Worked problems in binding the UspA domain-containing protein from Carboxydothermus

The target is a UspA domain-containing protein from Carboxydothermus, and the sequence used here may be one domain of it.

Target sequence: MFKKILVGIDGSAKGDKALEMAIGLAKESGAEIHLVHVIPWPNLPNVFPPGAIAYVPESVIQDLTNELKAKAEKTLKERLLKVEEAGVSGKIKVLEGEPASAIVNYAQEEGVELIVVGNRGISGVKELLLGSVSHKVSQLARCPVLIVK

The binder is a 74-residue minibinder, and it is the current lead when the first trial begins.

Starting binder sequence: EEEEISEDELAALLARLSPDAVELYREVAAFVDRNMDDDEDVDLALPDPDGDTVYVFRLRKPGARSVVVERRAQ

Predicted complex (target, then binder):
């Protein structure tokens, strides 16, 4: 039976449904849950105009990075309470980088045996971007991937 | 692309992919049947350990099962 389950958390309702399923599976198996959020550094320019990041002082970039990490940790800690309330062992991890690769690399390093992610929702550009992450995780992972739609 | 799969074909495919795939599939299917709404589905992606294929099993309530075969991105 699985001993380590990774759940990708993005703060959305669909991400929370993935967490609910993972909690259910972990209760049956006795697995621990790793709650993971990825800060997508390739998307840092979305905070600034294209090309502008080269002109921003490094201290401002570091402050922004720290704020993003703190926010991610708060989001994960809120979900960790739900995991622990269900009687399941859990931990949190904030990753940085390209989301699919970061998730898969962490899963390999930690011996994760199941990756659980939500599929972004409905029509539109956001659906394509987030659906791309879950699909790419399934393509790169060497363990099973569960996509909750 | 998406094809319905018989119980015998499903069991044979899962067993070929890994020893634990059958148990995982059964647990996921039971969870879906107990807990998910009629309009929700779950994809279970299982990589072929010996190739560049990913088998994506779609599980629906009430119990409709299908599989999509995909090649891994290079």
């Amino acid at each position: 039976m699985f001993k380590k389950i990774l759940v990708g958390i993005d703060g959305s309702a669909k991400g929370d449904k993935a967490l609910e399923m993972a909690i259910g599976l972990a209760k049956e198996s006795g697995a621990e849950i790793h709650l993971v959020h990825v800060i997508p550094w390739p998307n840092l320019p979305n905070v600034f105009p294209p090309g502008a990041i080269a002109y921003v002082p490094e201290s401002v970039i570091q402050d922004l990075t720290n704020e993003l990490k703190a926010k991610a940790e708060k989001t994960l800690k809120e979900r960790l309470l739900k995991v622990e309330e269900a009687g399941v062992s859990g931990k949190i991890k904030v990753l940085e980088g390209e989301p699919a690769s970061a998730i898969v690399n962490y899963a390999q390093e930690e011996g994760v045996e199941l990756i659980v992610v939500g599929n972004r929702g409905i029509s539109g550009v956001k659906e394509l971007l987030l659906g791309s992450v879950s699909h790419k995780v399934s393509q790169l992972a060497r363990c099973p991937v569960l996509i909750v739609k | 692309e998406e094809e319905e799969i018989s119980e015998d074909e499903l069991a044979a495919l899962l067993a070929r992919l890994s020893p634990d795939a059958v148990e995982l599939y059964r647990e996921v299917a039971a969870f879906v049947d107990r807990n998910m709404d009629d309009d929700e589905d779950v994809d279970l992606a299982l990589p072929d350990p010996d190739g560049d294929t990913v088998y994506v099993f779609r599980l629906r309530k009430p119990g409709a099962r299908s599989v999509v075969v995909e090649r891994r991105a290079q």

Every structure, contact and binding result below is computed by a model; none has been measured.

Q: The first trial makes three substitutions in the binder: D41S in strand 1, E70I in strand 3 and R72I in the loop near the C-terminus. Predict the consequence of D41S + E70I + R72I for target engagement.

A: Probably stronger engagement, so all three substitutions are carried forward. Position 41 keeps its backbone-to-backbone hydrogen bond with target Lys149, whichever side chain it bears. Glu70 gives up a hydrogen bond to target Gln139, and Ile70 makes no steady contact. Arg72 used its backbone to hydrogen-bond to Gln139, whereas Ile72 lays its side chain against that residue. The contacts do not show which substitution helps.

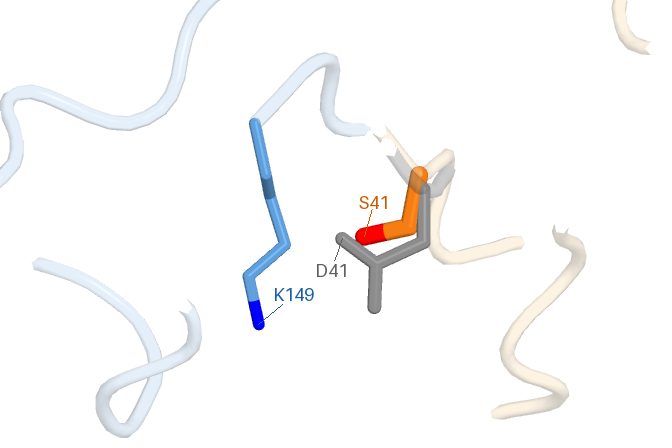
Close-up of D41S with target Lys149; the old side chain is gray, the new one orange and the target blue. Only one of the repeated predictions is pictured each time, with dashes for its possible hydrogen bonds; the text goes by what most predictions agree on, which may be fewer bonds.

Q: Two substitutions fall in helix 2, L24V and E27A, and one in the C-terminal loop, I72V. State whether L24V + E27A + I72V is favourable or unfavourable for binding.

A: Neither; it looks neutral by prediction, and the current lead stays as it was. Leu24 packs against target Phe2, Leu114 and Pro144, and the smaller Val24 keeps Phe2 and Pro144. Glu27 rests on target Met1 with its charge close to target Glu28, a like charge; Ala27 removes that charge and touches Phe2 instead. Val72 still packs on Gln139. Small losses and gains may simply cancel.

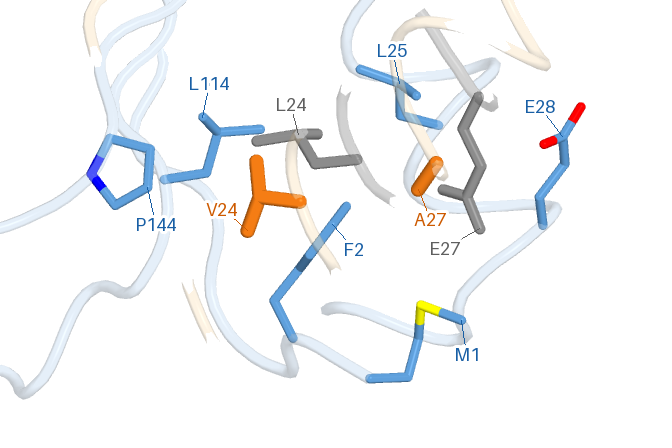
Close-up of L24V and E27A with target Met1, Phe2, Leu25, Glu28, Leu114 and Pro144.

Q: The next trial places M36L in the loop after helix 2, with S41L and L44Q in strand 1. Would the binder bind better or worse after M36L + S41L + L44Q?

A: Much worse, according to the prediction, and none of the three is kept. In the current lead, Met36 only grazes target Val148, Ser41 holds Lys149 through its backbone, and Leu44 packs on target Leu146. For the variant, the model cannot settle on a trustworthy bound arrangement, so its new contacts cannot be read. One plausible reason is that L44Q puts a polar side chain where a greasy one met Leu146, but the trial does not separate it from the other two.

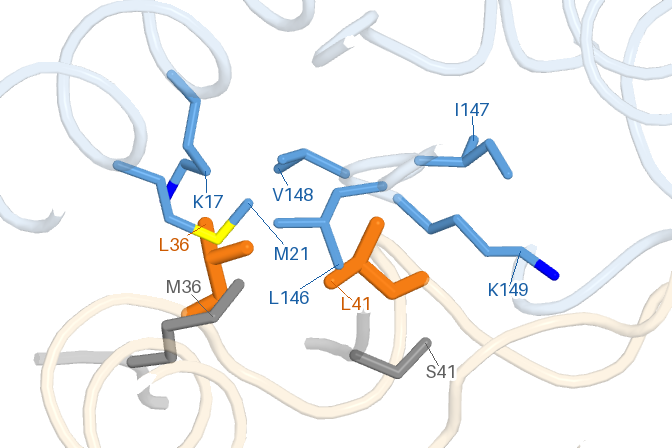
Close-up of S41L and M36L, the variant laid onto the earlier design's pose, with target Lys17, Met21, Leu146, Ile147, Val148 and Lys149.

Q: Here L44I in strand 1 joins I72T and A73G in the C-terminal loop. Does the L44I + I72T + A73G variant enhance binding of the binder to the target?

A: No, it is predicted to reduce binding, and the current lead is unchanged. Leu44 packs firmly on target Leu146, while Ile44, equally greasy but differently shaped, only skims Val145 and Leu146. Thr72 still reaches Gln139, but Gly73 loses the light touch that Ala73 had there. Pro47 also lets go of target Arg142. The weaker packing at position 44 may contribute, though three substitutions share the result.

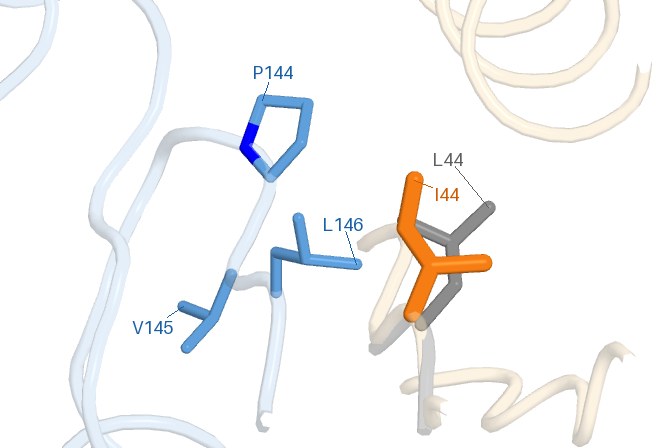
Close-up of L44I with target Pro144, Val145 and Leu146.

Q: Two strand 1 positions change, E40M and A45L. How would you characterise the impact of E40M + A45L on the bound state?

A: The bound state is destabilised, the model predicts, and neither substitution is adopted. Glu40 forms a salt bridge with target Lys17; Met40 carries no charge and finds no steady partner. Leu45 keeps the backbone pairing with target Val145 and adds packing on Val145 and Ile147, yet Asp43 loses its packing on Ile147 and Pro47 its packing on Cys143. The lost salt bridge is a likely part of the cost, and the extra bulk at 45 does not make up for it.

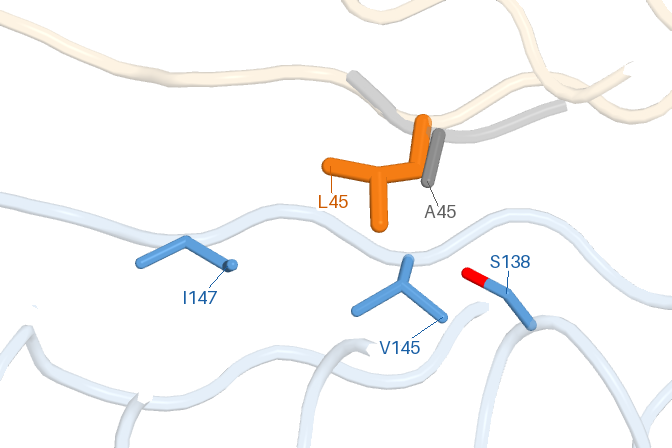
Close-up of A45L with target Ser138, Val145 and Ile147.

Q: Strand 1 takes A45V and the C-terminal loop takes I72Q. Will the target be bound less tightly after A45V + I72Q?

A: Yes, less tightly, by prediction; the current lead stands. Val45 packs on target Ser138 and Val145 and keeps its backbone bond, so it gains contact locally. Gln72, however, loses the hold that Ile72 had on Gln139. Elsewhere Val28 drops Leu146 and Pro47 drops Arg142. A larger side chain at 45 may disturb its neighbours, but I72Q could equally be to blame.

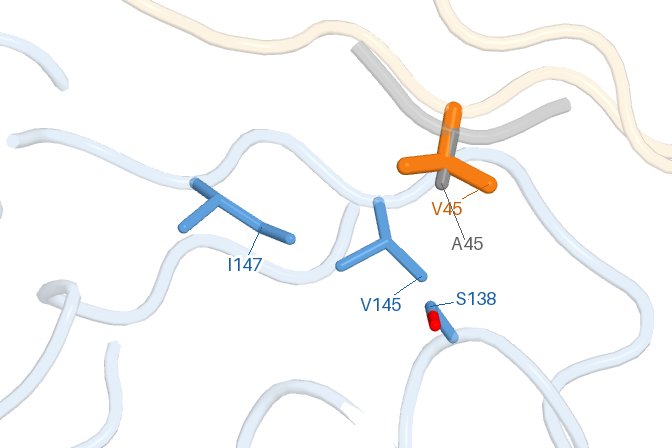
Close-up of A45V with target Ser138, Val145 and Ile147.

Q: This trial spreads its substitutions: R34M in helix 2, V54N in strand 2 and A73V in the C-terminal loop. Predict the consequence of R34M + V54N + A73V for target engagement.

A: Probably weaker engagement, and nothing is carried forward. Neither Arg34 nor Met34 has a steady contact here. Asn54 gains a hydrogen bond to the backbone of target Ser138, where Val54 merely brushed the surface, and Val73 now packs on Gln139. In helix 2, Glu23 loses Met1. Most of the listed changes are gains, so the contacts do not explain the poorer prediction.

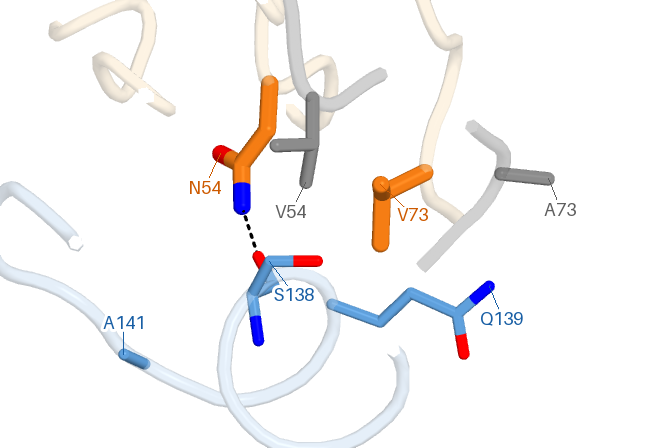
Close-up of V54N and A73V with target Ser138, Gln139 and Ala141.

Q: Helix 2 receives E27A and F31Y, and the loop after it M36F. State whether E27A + F31Y + M36F is favourable or unfavourable for binding.

A: Neither; the prediction is about level, and the current lead remains. Ala27 makes only faint contact with target Met1 and Leu25, where Glu27 packed on Met1. Tyr31 stays on target Met21 but gives up Glu20, and Phe36 newly covers Lys17 and Met21. Ser41 loses its backbone bond to Lys149. Added aromatic contact at 36 may offset what is lost.

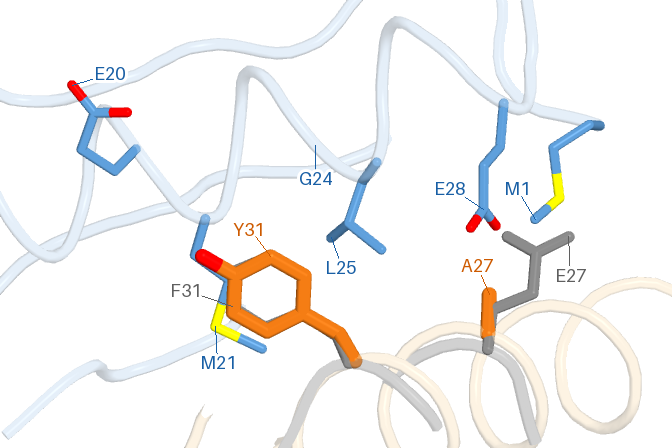
Close-up of F31Y and E27A with target Met1, Glu20, Met21, Gly24, Leu25 and Glu28.

Q: M36F returns, now with L44I in strand 1 and V54Q in strand 2. Would the binder bind better or worse after M36F + L44I + V54Q?

A: Worse, apparently, in the model's estimate, so the current lead is kept. Phe36 packs on target Met21, and Ile44 this time holds Leu146. Gln54 hydrogen-bonds to Ser138, including its backbone. Val42 exchanges Leu146 for Val148. With new polar contacts and little visibly lost, the contacts do not account for the result.

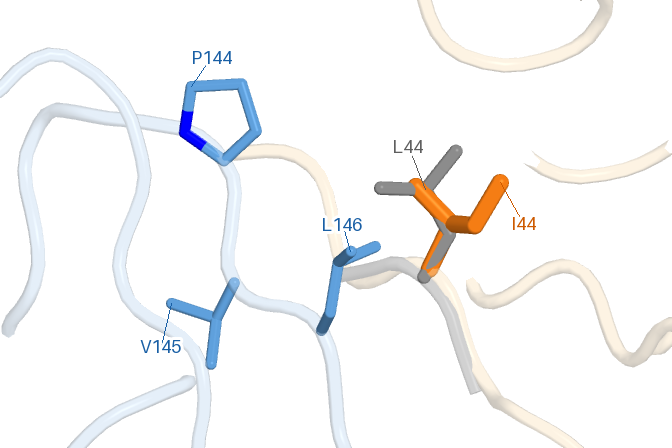
Close-up of L44I with target Pro144, Val145 and Leu146.

Q: Three strand 1 substitutions come together: E40W, L44I and A45K. Does the E40W + L44I + A45K variant enhance binding of the binder to the target?

A: No, binding is predicted to fall sharply, and all three are dropped. Trp40 packs on target Lys17, Met21 and Val148 but cannot replace Glu40's salt bridge with Lys17. Ile44 still meets Leu146. Lys45 gains packing on Ser138 and Val145 and a hydrogen bond to the backbone of Ser138 and of Ala141. Meanwhile Val42 loses Leu146 and Pro47 loses both Arg142 and Cys143. Trading acid for bulk opposite a lysine may be part of the problem; the trial does not isolate it.

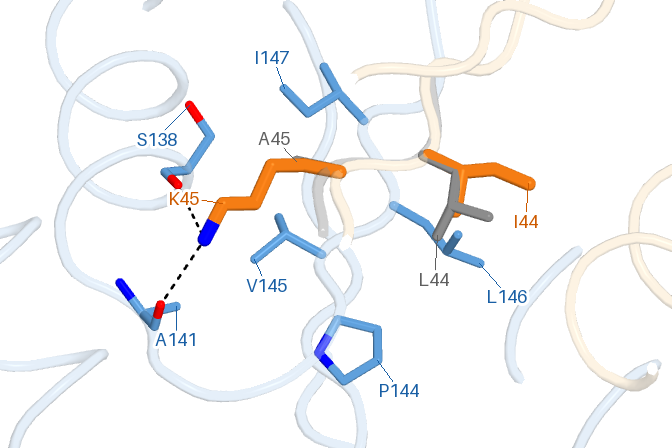
Close-up of A45K and L44I with target Ser138, Ala141, Pro144, Val145, Leu146 and Ile147.

Q: V28L lies in helix 2, A45V in strand 1 and P47Q in the loop that follows. How would you characterise the impact of V28L + A45V + P47Q on the bound state?

A: The bound state is destabilised, by prediction, and the current lead does not change. Leu28 keeps target Leu146 and adds Leu25, and Val45 again gains packing, on Ser138, Val145 and Ile147. Pro47 had packed on Arg142 and Cys143; Gln47 swaps that for a hydrogen bond to the backbone of Ser138. Asp43 loses its packing on Ile147. Losing the proline's packing may matter, though it is not tested alone.

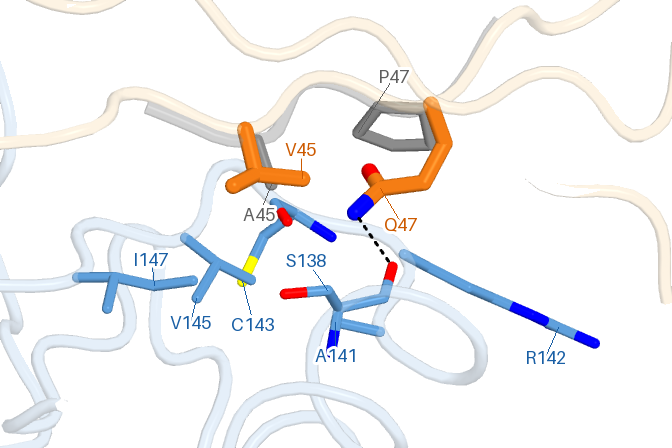
Close-up of A45V and P47Q with target Ser138, Ala141, Arg142, Cys143, Val145 and Ile147.

Q: All three substitutions now sit in helix 2: L24V, E27A and F31Y. Will the target be bound less tightly after L24V + E27A + F31Y?

A: No, about equally tightly, the model suggests, so the current lead stays in place. Val24 keeps target Phe2 and Pro144 but not Leu114, and Ala27 moves from Met1 to Phe2. Tyr31 holds Met21 and adds Gly24 and Leu25, while Glu23 gains a hydrogen bond to the backbone of Met1. Against this, Ser41 loses its backbone bond to Lys149 and Pro47 loses Arg142. The gains and losses look balanced.

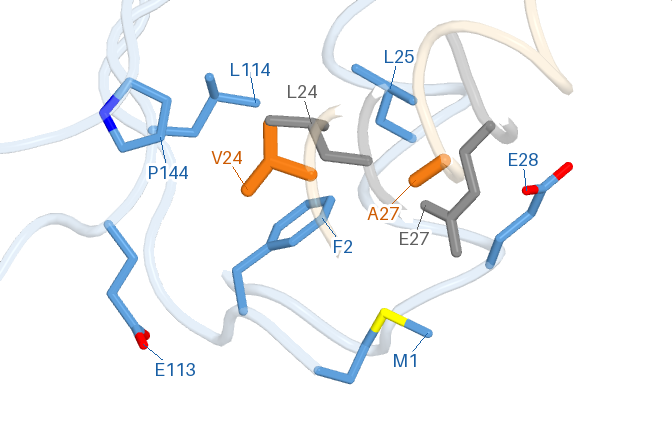
Close-up of L24V and E27A with target Met1, Phe2, Leu25, Glu28, Glu113, Leu114 and Pro144.

Q: V42A in strand 1 is combined with P47V in the next loop and Q74Y at the C-terminus. Predict the consequence of V42A + P47V + Q74Y for target engagement.

A: Probably much weaker engagement, and none of these is retained. Val42 packs on target Met21 and Leu146; the smaller Ala42 reaches only Met21. Pro47 loses Arg142 and Cys143, and Val47 just grazes Ser138 and Ala141. Tyr74 adds no more than a light touch on Gln139. Lost packing at 42 and 47 is a reasonable explanation, with the two effects inseparable here.

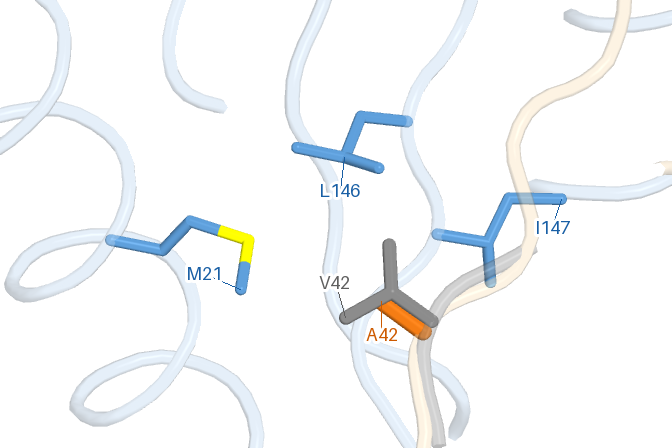
Close-up of V42A with target Met21, Leu146 and Ile147.

Q: F57Q is made in strand 2 and A73D in the C-terminal loop. State whether F57Q + A73D is favourable or unfavourable for binding.

A: Favourable, by prediction; both substitutions join the current lead. Phe57 has no steady target contact, whereas Gln57 hydrogen-bonds to the backbone of target Glu127. Asp73 touches His135 and Gln139 only lightly. Nearby, Tyr55 gains packing and a hydrogen bond on Ser138, and Arg58 no longer sits close to the like-charged Lys149. A polar side chain may suit position 57 better than an idle aromatic one, but A73D shares the credit.

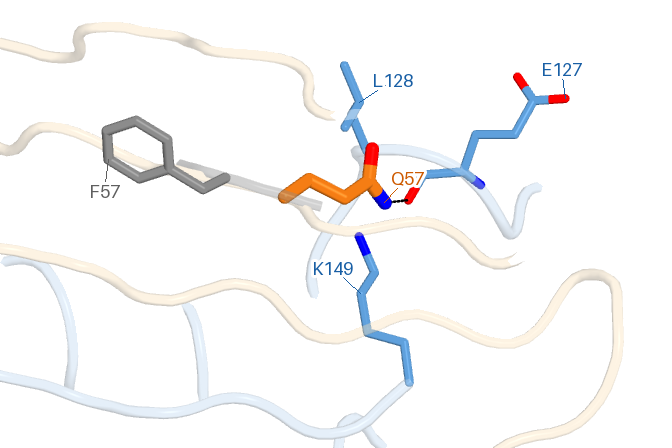
Close-up of F57Q, the old binder laid onto the new pose, with target Glu127, Leu128 and Lys149.

Q: V22A and L24V fall in helix 2, and D39G at the start of strand 1. Would the binder bind better or worse after V22A + L24V + D39G?

A: Better, the model predicts, and all three are carried forward. Positions 22 and 39 have no steady target contact before or after. Val24 keeps Phe2, Leu114 and Pro144 and gives up only Met1. The whole binder shifts: Ala21 now packs on Pro144, and Glu27 gains packing on Phe2 and a hydrogen bond to the backbone of Met1. Ser41's backbone bond to Lys149 is lost. The smaller side chains may allow the shift, but which substitution drives it is unclear.

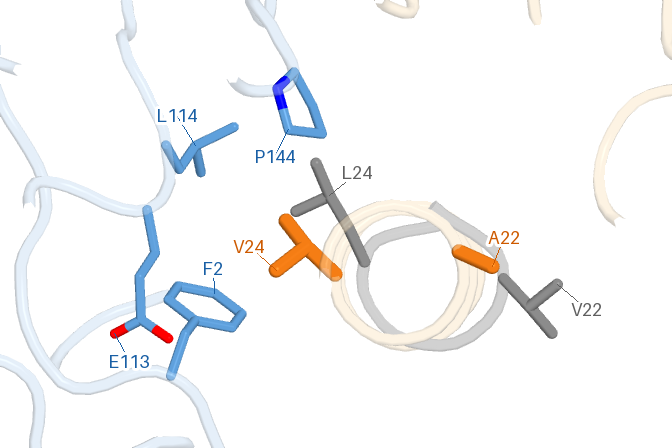
Close-up of L24V and V22A, the old binder laid onto the new pose, with target Phe2, Glu113, Leu114 and Pro144.

Q: S18L precedes helix 2, E27A lies within it, and D52E is in the loop between strands 1 and 2. Does the S18L + E27A + D52E variant enhance binding of the binder to the target?

A: No, it is predicted to reduce binding, and the current lead holds. Positions 18 and 52 make no steady target contact either way. Ala27 still packs on Phe2 but loses Met1, including the hydrogen bond to its backbone. Val28 also drops Leu114, and Asp43 its packing on Lys149. The missing hydrogen bond is a likely contributor, since alanine's side chain cannot form one.

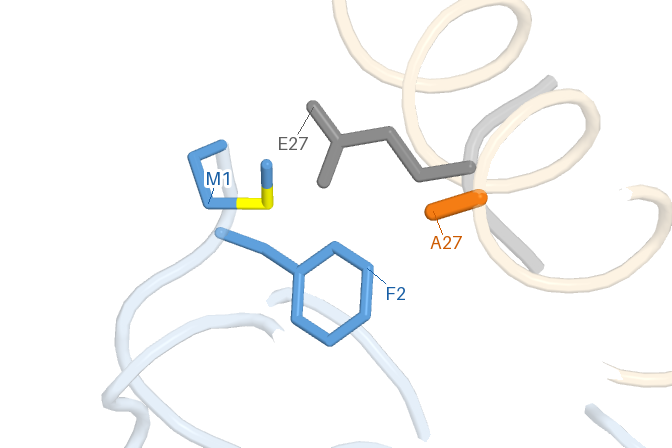
Close-up of E27A with target Met1 and Phe2.

Q: E23M and N35T are in helix 2, and Q57L is in strand 2. How would you characterise the impact of E23M + N35T + Q57L on the bound state?

A: The bound state is destabilised, according to the prediction, and the current lead is untouched. Met23 packs on Met1 and Phe2, where Glu23 barely reached Met1. But the binder shifts again: Ala21 loses Pro144, Val24 loses Leu114, and Glu27 loses its hydrogen bond to Met1. Leu57 has no steady contact, and Arg58 returns close to Lys149. The local gain at 23 seems outweighed by losses around it.

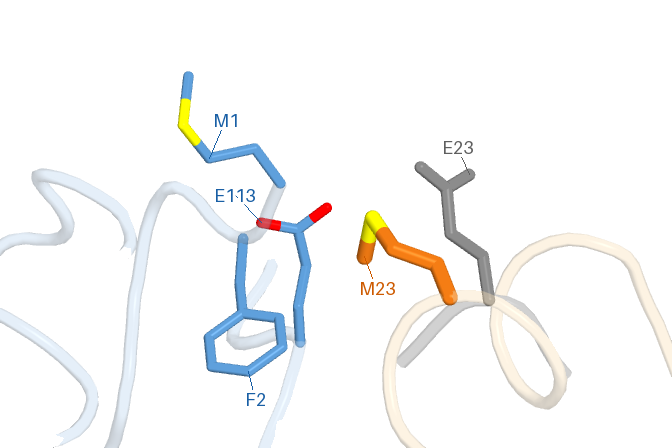
Close-up of E23M with target Met1, Phe2 and Glu113.

Q: E3R is near the N-terminus, L10V in helix 1 and E27A in helix 2. Will the target be bound less tightly after E3R + L10V + E27A?

A: Yes, less tightly, by prediction, so the substitutions are not kept. Positions 3 and 10 touch nothing steadily on the target. Ala27 again keeps Phe2 but loses Met1 and the hydrogen bond to its backbone, and Ala21 lets go of Pro144. As before, losing Glu27's polar contact is a plausible cause, though not an isolated one.

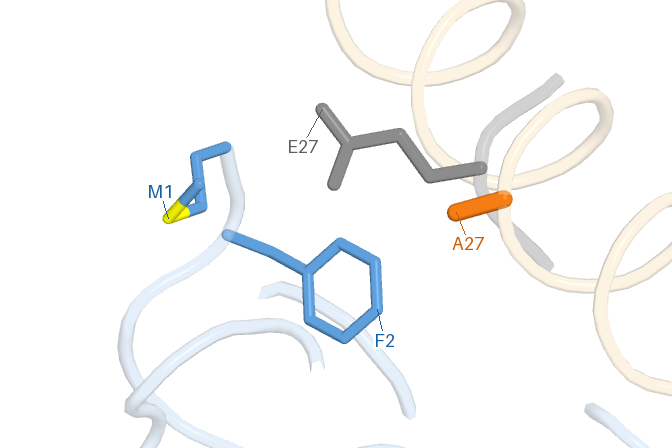
Close-up of E27A with target Met1 and Phe2.

The best design overall is therefore the one reached with V22A + L24V + D39G, built on D41S + E70I + R72I and F57Q + A73D. It is predicted to bind far better than the starting binder.

Final binder sequence: EEEEISEDELAALLARLSPDAAEVYREVAAFVDRNMDDGESVDLALPDPDGDTVYVQRLRKPGARSVVVIRIDQ

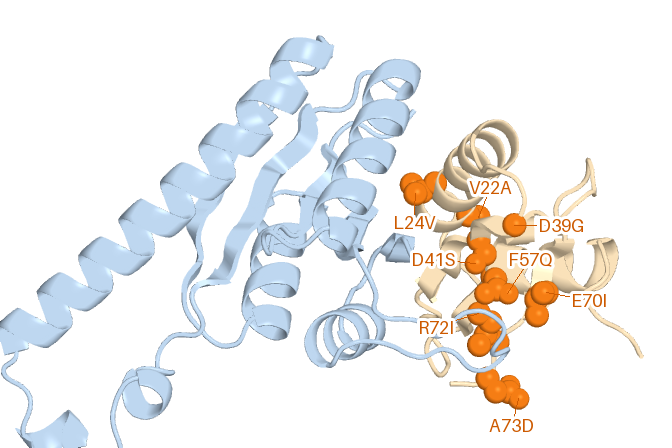
The whole final complex, target pale blue and binder pale orange, with the side chains that differ from the start as orange spheres.

What does this target want from a binder? The predictions favor a helix 2 with small or medium greasy side chains: Ala21, Val24 and Val28 against Phe2, Leu114, Pro144 and Leu146, and an aromatic at 31 over Met21, where Phe and Tyr seem interchangeable. Glu27 looks worth keeping once it hydrogen-bonds to Met1; before that, alanine did about as well. In strand 1, they favor an acid at 40 to pair with Lys17, Val42 on Met21 and Leu146, Asp43 bridging to Lys149, and Leu44 on Leu146. Alanine at 45 and proline at 47 also look best left alone: every replacement tried at either came with a weaker prediction, even when it added contacts. At 72, Ile and Val do similarly, while the trials with Thr and Gln fare worse. The things to avoid are uncharged side chains at 40, a polar one at 44, a trimmed one at 42, and the assumption that more contacts mean stronger predicted binding. Nearly all these substitutions were tried in company, so each lesson is a lead to test, not a settled rule.